# Reshaping a nanobody's interface with an ATP-grasp protein

The target was an ATP-grasp domain-containing protein from Acetobacter peroxydans, and the sequence used may be just one domain of it.

Target sequence: MSAKGRSEILLERFLEGTLFSLETLGDGRALHAVGGFDVALSPLPHFVELSARWNGPVGRQYRDAAVAQIRQFGIGLGACHSEFIATADGPVLVEINYRSLGDGDEFLLDRLTHGNWFSAILDLHLGHALAEVIPRCTTTSTAETIYLAADTSGYLRDAPPSFVENKEDNGAVWCWYQALRHSGEHIEITHSNKDYVGALHLIASHETQLERARRDCLDRVRFSLSPAALDAGDCRKSG

The modelled site combined a strand, neighboring loops and helical surface, and the binder was a nanobody (VHH) of 113 residues.

Starting design: QVQLQESGGGLVQAGGSLRLSCAASGNTFSTDTMGWYRQAPGKEREFVAAIYYDGVARYADSVKGRFTISRDNAKNTVYLQMNSLKPEDTAVYYCASLVGWYWGQGTQVTVSS

In silico complex, binder last:
């Protein structure tokens, strides 16, 4: 059996499909899908995550089939984060983690569940039935995370600081920009999430509000990279 | 997708009994966990009882010993036997599928003193 041949086949399917996650809760016996993220990746060859959309169309389409695969693999206690590739033949499980998602999205999910994500996980570990816990973890809002990544090595310029805002009176739009790097820092490209400059998290009641918030907030989080450090003498020379 | 239909609600005097039924269609009922929830006017929906695919049951403290949840996989039906009913049990009772979080339309239970 050739491990190299299997790795090549999996890579080809990865390249042809859309990545999505499911976020599930279990009490060791029953399983509930809270939702999941549709993930957009950078182009070949590196596949760095660029954005994650809560309850996007790909995850919704394949939810039942993906849940069935998680059940067959095993129902855990507490949170489970699973990653799938959506293919023409259905979802293909790539990774399953019997833990909450990370990289800041756990805080987005906690806000989406009205502050109940972490407490629900705790209660499941304390022996509460899944049916008792689920009502606190339903979500109705739209949401996404957009990762801002450096695409070249260099010195970071004009990186915005972190901010949190509530917009719009009736439709409550929440924006959280998390600065991961500061102006003046040198970034050495690794083609991984270590290249992130910041993460923009958005919650809105409706899709159209989310789209407007995305455009407005992206205009505020622009940055650039320069090959030379910001020294007074160096800045006065051409390029 | 799962379609759920509750029945068996009505008006009953305190101390009386009712049996609610929930017919499920479409999905994989025999592998799903089913639950009953209730919502009184002006209150949040609350957990009442759940039954796992293998027949193991869990109950809210407020109904333990008085209510019994059961399932008949051949008929794709879940039951809630409610005994020793109290006025505080008055609510709309909902059947739910836990996997996909699908709901029925609900059935009214009213317990008079």
């Amino acid at each position: 059996m050739s491990a190299k041949g299997r790795s090549e086949i999996l890579l080809e399917r990865f390249l042809e499909g859309t990545l999505f996650s499911l976020e599930t809760l279990g009490d060791g016996r029953a399983l509930h899908a809270v939702g999941g993220f549709d993930v957009a990746l950078s182009p070949l060859p590196h596949f760095v995550e660029l954005s994650a959309r809560w309850n996007g169309p790909v995850g919704r389409q394949y939810r039942d089939a993906a849940v069935a695969q998680i059940r067959q693999f095993g129902i855990g206690l507490g949170a489970c984060h699973s990653e799938f590739i959506a293919t023409a033949d259905g979802p293909v499980l790539v990774e399953i983690n019997y833990r909450s998602l990370g990289d800041g999205d756990e805080f987005l999910l906690d806000r989406l569940t009205h502050g109940n994500w972490f407490s629900a996980i705790l209660d499941l570990h304390l022996g509460h039935a899944l049916a008792e816990v689920i009502p606190r973890c339903t979500t109705t809002s739209t949401a996404e995370t957009i990762y801002l990544a450096a695409d070249t090595s260099g010195y970071l310029r004009d990186a915005p600081p972190s901010f949190v805002e509530n917009k719009e009176d009736n439709g409550a739009v929440w924006c959280w920009y998390q600065a991961l790097r500061h102006s003046g820092e040198h970034i050495e490209i690794t083609h991984s999430n270590k290249d992130y400059v910041g993460a923009l998290h958005l919650i809105a009641s409706h899709e159209t509000q989310l789209e407007r918030a995305r455009r407005d907030c992206l205009d505020r989080v622009r940055f650039s990279l320069s090959p030379a450090a910001l020294d007074a003498g160096d800045c006065r020379k051409s390029g | 997708q799962v379609q759920l239909q509750e029945s068996g609600g009505g008006l009953v005097q305190a101390g009386g009994s009712l049996r609610l039924s929930c017919a499920a269609s479409g999905n994989t009922f025999s592998t799903d966990t089913m639950g009953w929830y209730r919502q009184a006017p002006g209150k949040e929906r609350e957990f009442v009882a759940a039954i796992y695919y293998d027949g193991v049951a869990r109950y809210a403290d407020s109904v333990k010993g008085r209510f019994t949840i059961s399932r008949d996989n051949a008929k794709n039906t879940v039951y809630l036997q409610m005994n020793s009913l109290k006025p505080e049990d008055t609510a709309v009772y909902y059947c739910a599928s836990l996997v996909g979080w699908y709901w029925g339309q609900g059935t009214q239970v009213t317990v008079s003193s």

All structures and binding outcomes described here were predicted by computation, and none was measured. Numbering is sequential along each chain and follows no antibody scheme.

At the start, the binder's CDR2 lay along the target loop holding D27, R29 and A30, with T33 of CDR1 also touching A30. Framework residues Y37 and F47 met the target helix around A131. In CDR3, L98 and W101 reached both that helix and the target's strand residue H32. Each variant was built from the working design, the best one so far, and compared with it.

## CDR2 and CDR3 on either side of the site

The first variant, D54A+L98W+Y102H, left predicted affinity about the same. Originally, binder D54 formed a salt bridge with target R29, binder L98 rested against target A131 and I134, and binder Y102 grazed target D64. The variant docked differently: its A54 met target Q178, its W98 lay among target S100, E106, W117, F118 and I121, and its H102 had no steady partner. A similar outcome thus concealed a different interface, and the mutations were not kept.

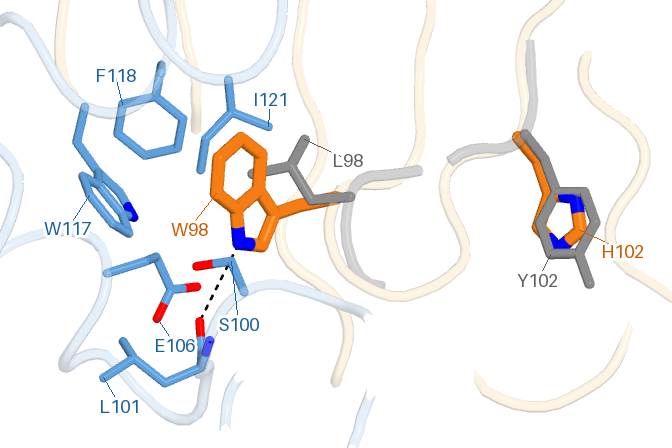
L98W and Y102H with the old binder laid onto the new pose, showing old side chains in gray, new ones in orange, and target residues including E106, W117 and F118 in blue. These views use one predicted model apiece and draw its polar contacts as dashes; a bond that most other predictions lack is treated as absent in the text.

With Y53K in CDR2, predicted binding was stronger. The tyrosine had only brushed target R29, and the lysine made no lasting contact, so the contacts did not explain the gain. Y53K entered the working design.

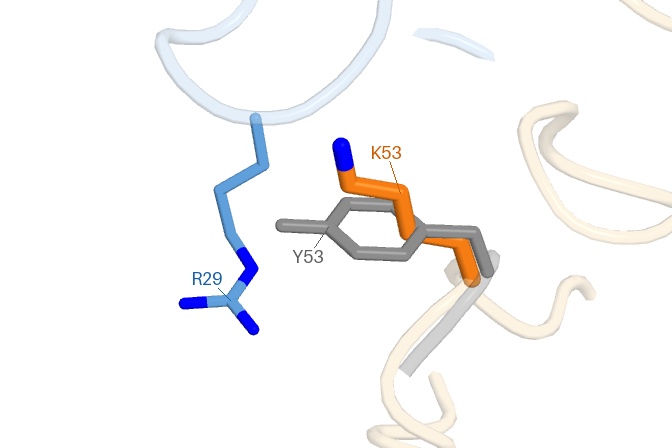
Y53K beside target R29.

R58S+L98R+V99L brought a large predicted loss. Binder R58 had hydrogen-bonded to the backbone of target G127, while binder L98 and V99 had used their own backbones to bond with target H32 and A33. The variant could not be placed reliably. A charged arginine may have suited the nonpolar surroundings of position 98 poorly, but the three mutations could not be judged separately.

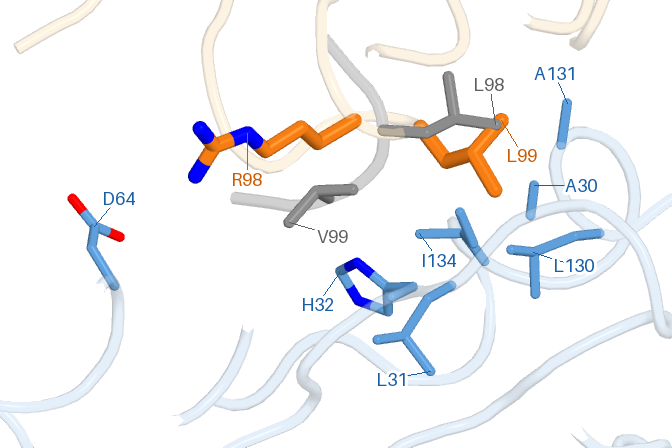
V99L and L98R laid onto the earlier pose, near target H32, A131 and I134.

## CDR3 along the target strand

V99L alone made no appreciable difference to predicted binding. Valine had paired its backbone with target A33 and leaned on target V67. Leucine only skimmed these and nearby residues, while binder L98 picked up a contact with target L130, perhaps in compensation. V99L was therefore insufficient by itself to cause the previous loss. The working design kept valine.

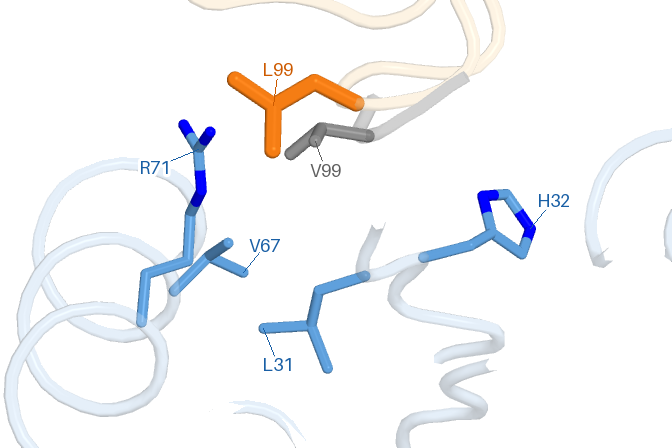
V99L among target L31, H32, V67 and R71.

The L98Q variant was predicted to bind more weakly. Glutamine still lay against target A131 and I134, but the backbone hydrogen bond to target H32 disappeared. Binder T33 also lost touch with target A30, as did binder W101 with target T138. A polar amide probably sat less snugly on this nonpolar patch, illustrating how a side chain can influence even a bond made by the backbone.

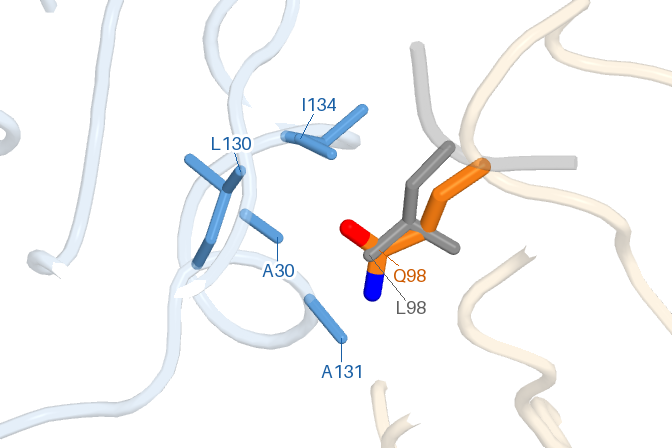
L98Q with target A30, L130, A131 and I134.

## The aromatic contacts and their neighbors

Predicted affinity was far lower for Y52M+D54L+L98N. Binder Y52 had hydrogen-bonded to target D27 and laid its ring against R29 and A30. Methionine lacks that hydroxyl, leucine at 54 cannot form a salt bridge, and asparagine made position 98 polar. No dependable pose emerged, and any of these changes could have contributed.

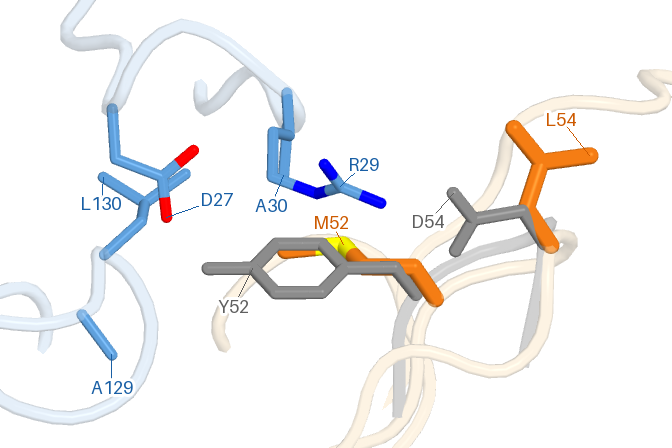
Y52M and D54L superimposed on the earlier pose, beside target D27, R29 and A30.

R58G+W101V+Y102H was predicted to bind far more weakly. In the working design, W101 spread across target H32, I134, P135 and T138, and Y102 hydrogen-bonded to target D64. Valine offers much less surface than tryptophan, and glycine removed the side chain that had reached target G127 and A129. Lost packing was a plausible cause, though the variant gave no trustworthy structure in which to check it.

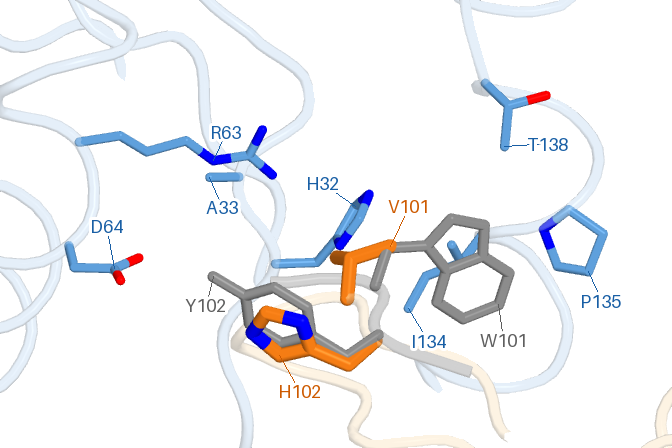
W101V and Y102H laid onto the earlier pose, with target H32, D64, I134, P135 and T138.

For T33S+Y52F+V99N, predicted binding was much weaker. Serine dropped a methyl group beside target A30, phenylalanine lacked the hydroxyl for bonding to target D27, and asparagine replaced the valine that had touched target V67. Each change was chemically modest, yet together they left the binder without a convincing placement.

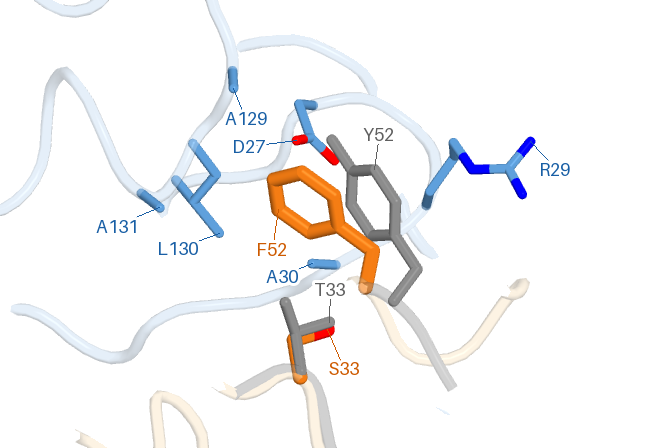
Y52F and T33S overlaid on the earlier pose, near target D27, R29 and A30.

## The charged residues of CDR2

The single mutation D54W caused a large predicted loss. It exchanged the small, negative partner of target R29 for a bulky neutral ring, and the pose became uncertain. The salt bridge probably helped anchor this binding mode, since none of the variants carrying alanine, leucine or tryptophan here confidently retained it.

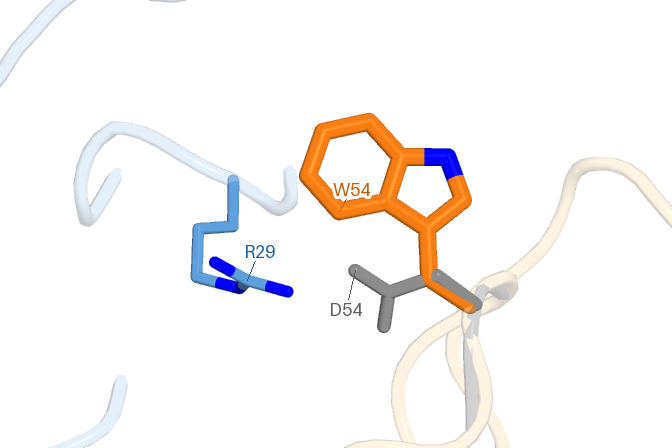
D54W laid onto the earlier pose, next to target R29.

R58M made predicted affinity far lower. Arginine had bonded to the backbone of target G127 and lain against A129, whereas methionine ended up by target F107, D110 and F118 in a different pose. Position 58 evidently influenced where the binder settled, although the contacts did not reveal which property of the side chain mattered. The working design still carried only Y53K.

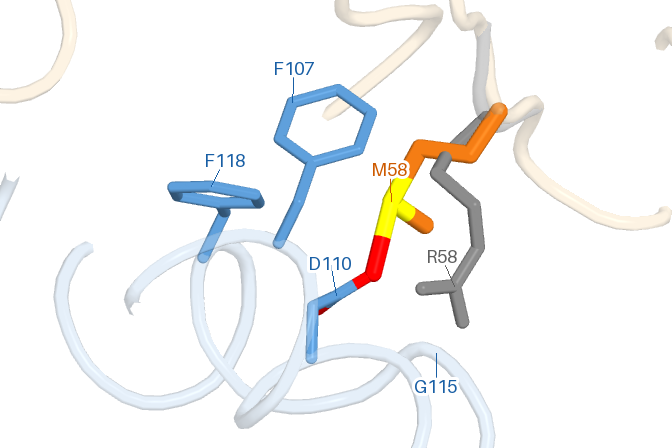
R58M with the old binder laid onto the new pose, near target F107, D110 and F118.

## CDR3 and CDR1 beside the helix

V99Q produced a predicted gain. Glutamine preserved the backbone pairing with target A33 and the contact with V67, while adding a backbone hydrogen bond to target H32 and a hydrogen bond to target R71. Its methylene groups could supply packing while its amide reached a polar partner, which may explain why it helped where leucine had not. Binder K53 also came near the like charge of target R71, a possible cost. V99Q was carried forward.

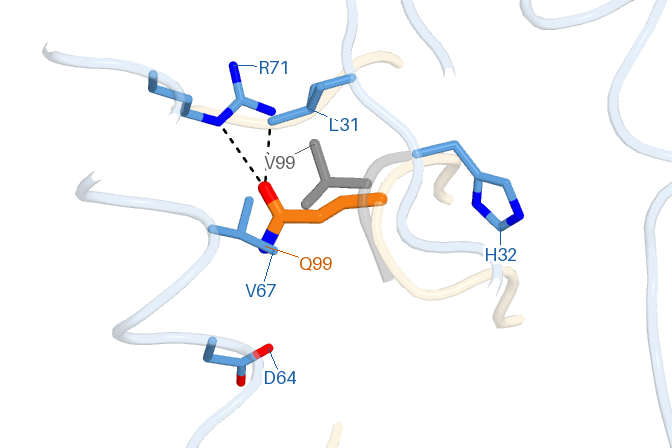
V99Q among target H32, D64, V67 and R71.

Predicted affinity was essentially unchanged by T31E in CDR1. Both residues hydrogen-bonded to target R71 through their backbone, and the added carboxylate formed no salt bridge. The close approach of binder K53 to that arginine disappeared without evident benefit. Placing an acid near a base was not enough, and T31 stayed.

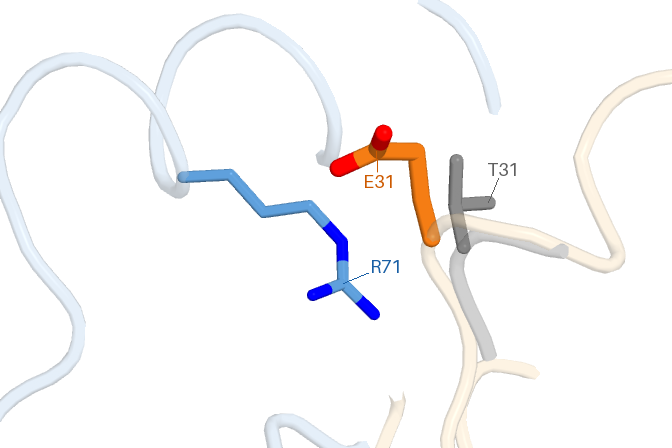
T31E beside target R71.

## CDR2 against the target loops

V56D left predicted binding about as strong as before. Aspartate kept valine's contact with target R29 and added a salt bridge, and binder Y102 gained a hydrogen bond to target D64. However, binder R58 now sat near the like charge of R29 and lost its bond to target G127, while binder Q99 lost its bond to target H32. These effects may have cancelled, and the variant was set aside.

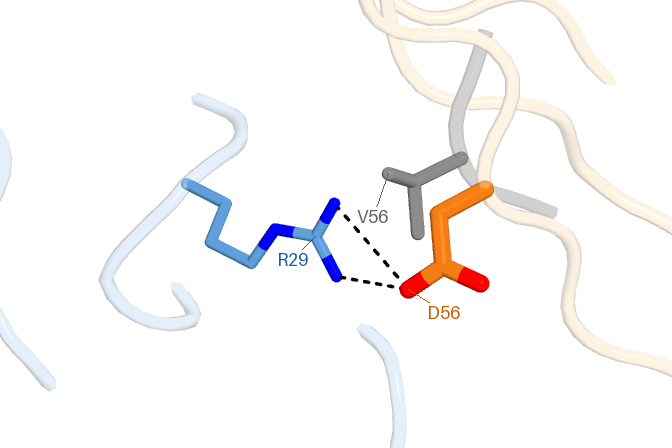
V56D next to target R29.

V56D+R58I+Y102I was predicted to bind more tightly. Binder D56 again formed a salt bridge with target R29, while I58 made only glancing contact with target A129, and position 102 had no steady partner before or after. Target R71 gained packing from binder T31 and a salt bridge from binder D32, and was no longer close to binder K53. Some packing was lost, between binder Y37 and target A131 and between binder Y52 and target D27.

Because V56D alone had been neutral, the gain apparently required at least one of the other mutations. Removing a positive charge near target R29 may have let the new salt bridge pay off, but R58M had shown that losing this charge was not helpful in every setting. All three mutations joined the working design.

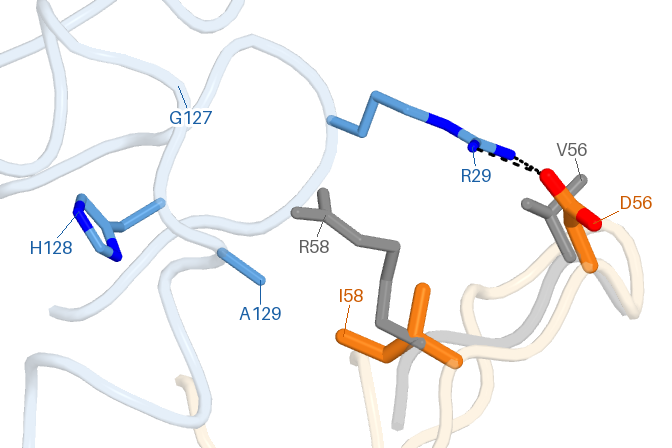
R58I and V56D with target R29, G127, H128 and A129.

With D56Y, predicted affinity was lower. Tyrosine still touched target R29 but could not form the salt bridge, the pose shifted, and binder T31 lost its packing against target R71. Since valine had earlier matched aspartate, the loss may have reflected tyrosine's bulk, or a greater reliance on the salt bridge once R58 was gone. D56 was retained.

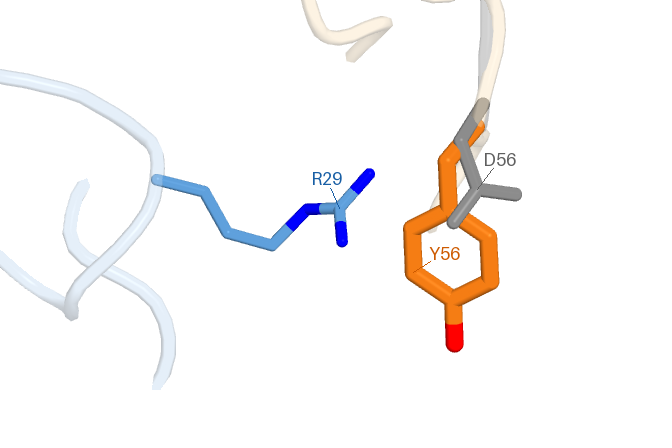
D56Y beside target R29.

## The interface as a whole

The best design was Y53K+V56D+R58I+V99Q+Y102I. Its predicted binding was far stronger than that of the starting nanobody, and its interface was modelled with confidence.

Final design: QVQLQESGGGLVQAGGSLRLSCAASGNTFSTDTMGWYRQAPGKEREFVAAIYKDGDAIYADSVKGRFTISRDNAKNTVYLQMNSLKPEDTAVYYCASLQGWIWGQGTQVTVSS

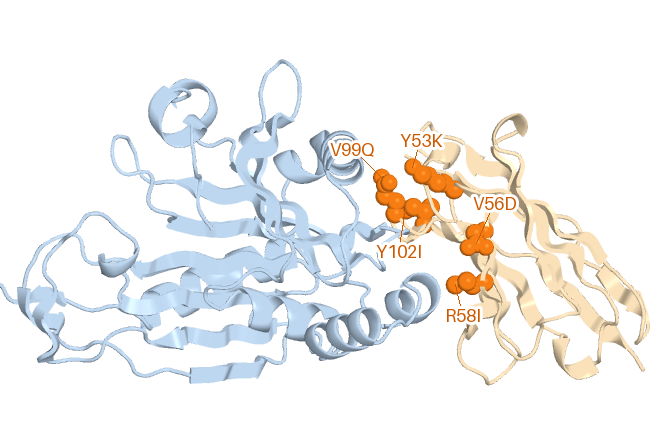
The whole final complex, with the target in pale blue, the binder in pale orange and the side chains that differ from the start as orange spheres.

At the target's D27 to A30 loop, the predictions favored acidic side chains at binder positions 54 and 56, both paired with target R29. D56 brought a gain only alongside I58 and I102, whose separate roles remained unresolved. Binder T33 and Y52 completed this patch, and lysine was preferred to tyrosine at 53 for no visible reason.

Along the target's strand and helices, the favored binder had nonpolar leucine at 98, facing target A131 and I134, and glutamine at 99, which joined binder T31 and D32 around target R71. The binder's aromatic Y37, F47 and W101 covered the target helix around A131 to P135, although none was mutated alone.

The predictions argued against a polar residue at 98, bulky rings at 54 or 56, methionine alone at 58, and combinations that stripped several established contacts at once. They favored keeping the nonpolar packing and the backbone bonds to target H32 and A33, while giving target R29 and R71 acidic or hydrogen-bonding partners within reach.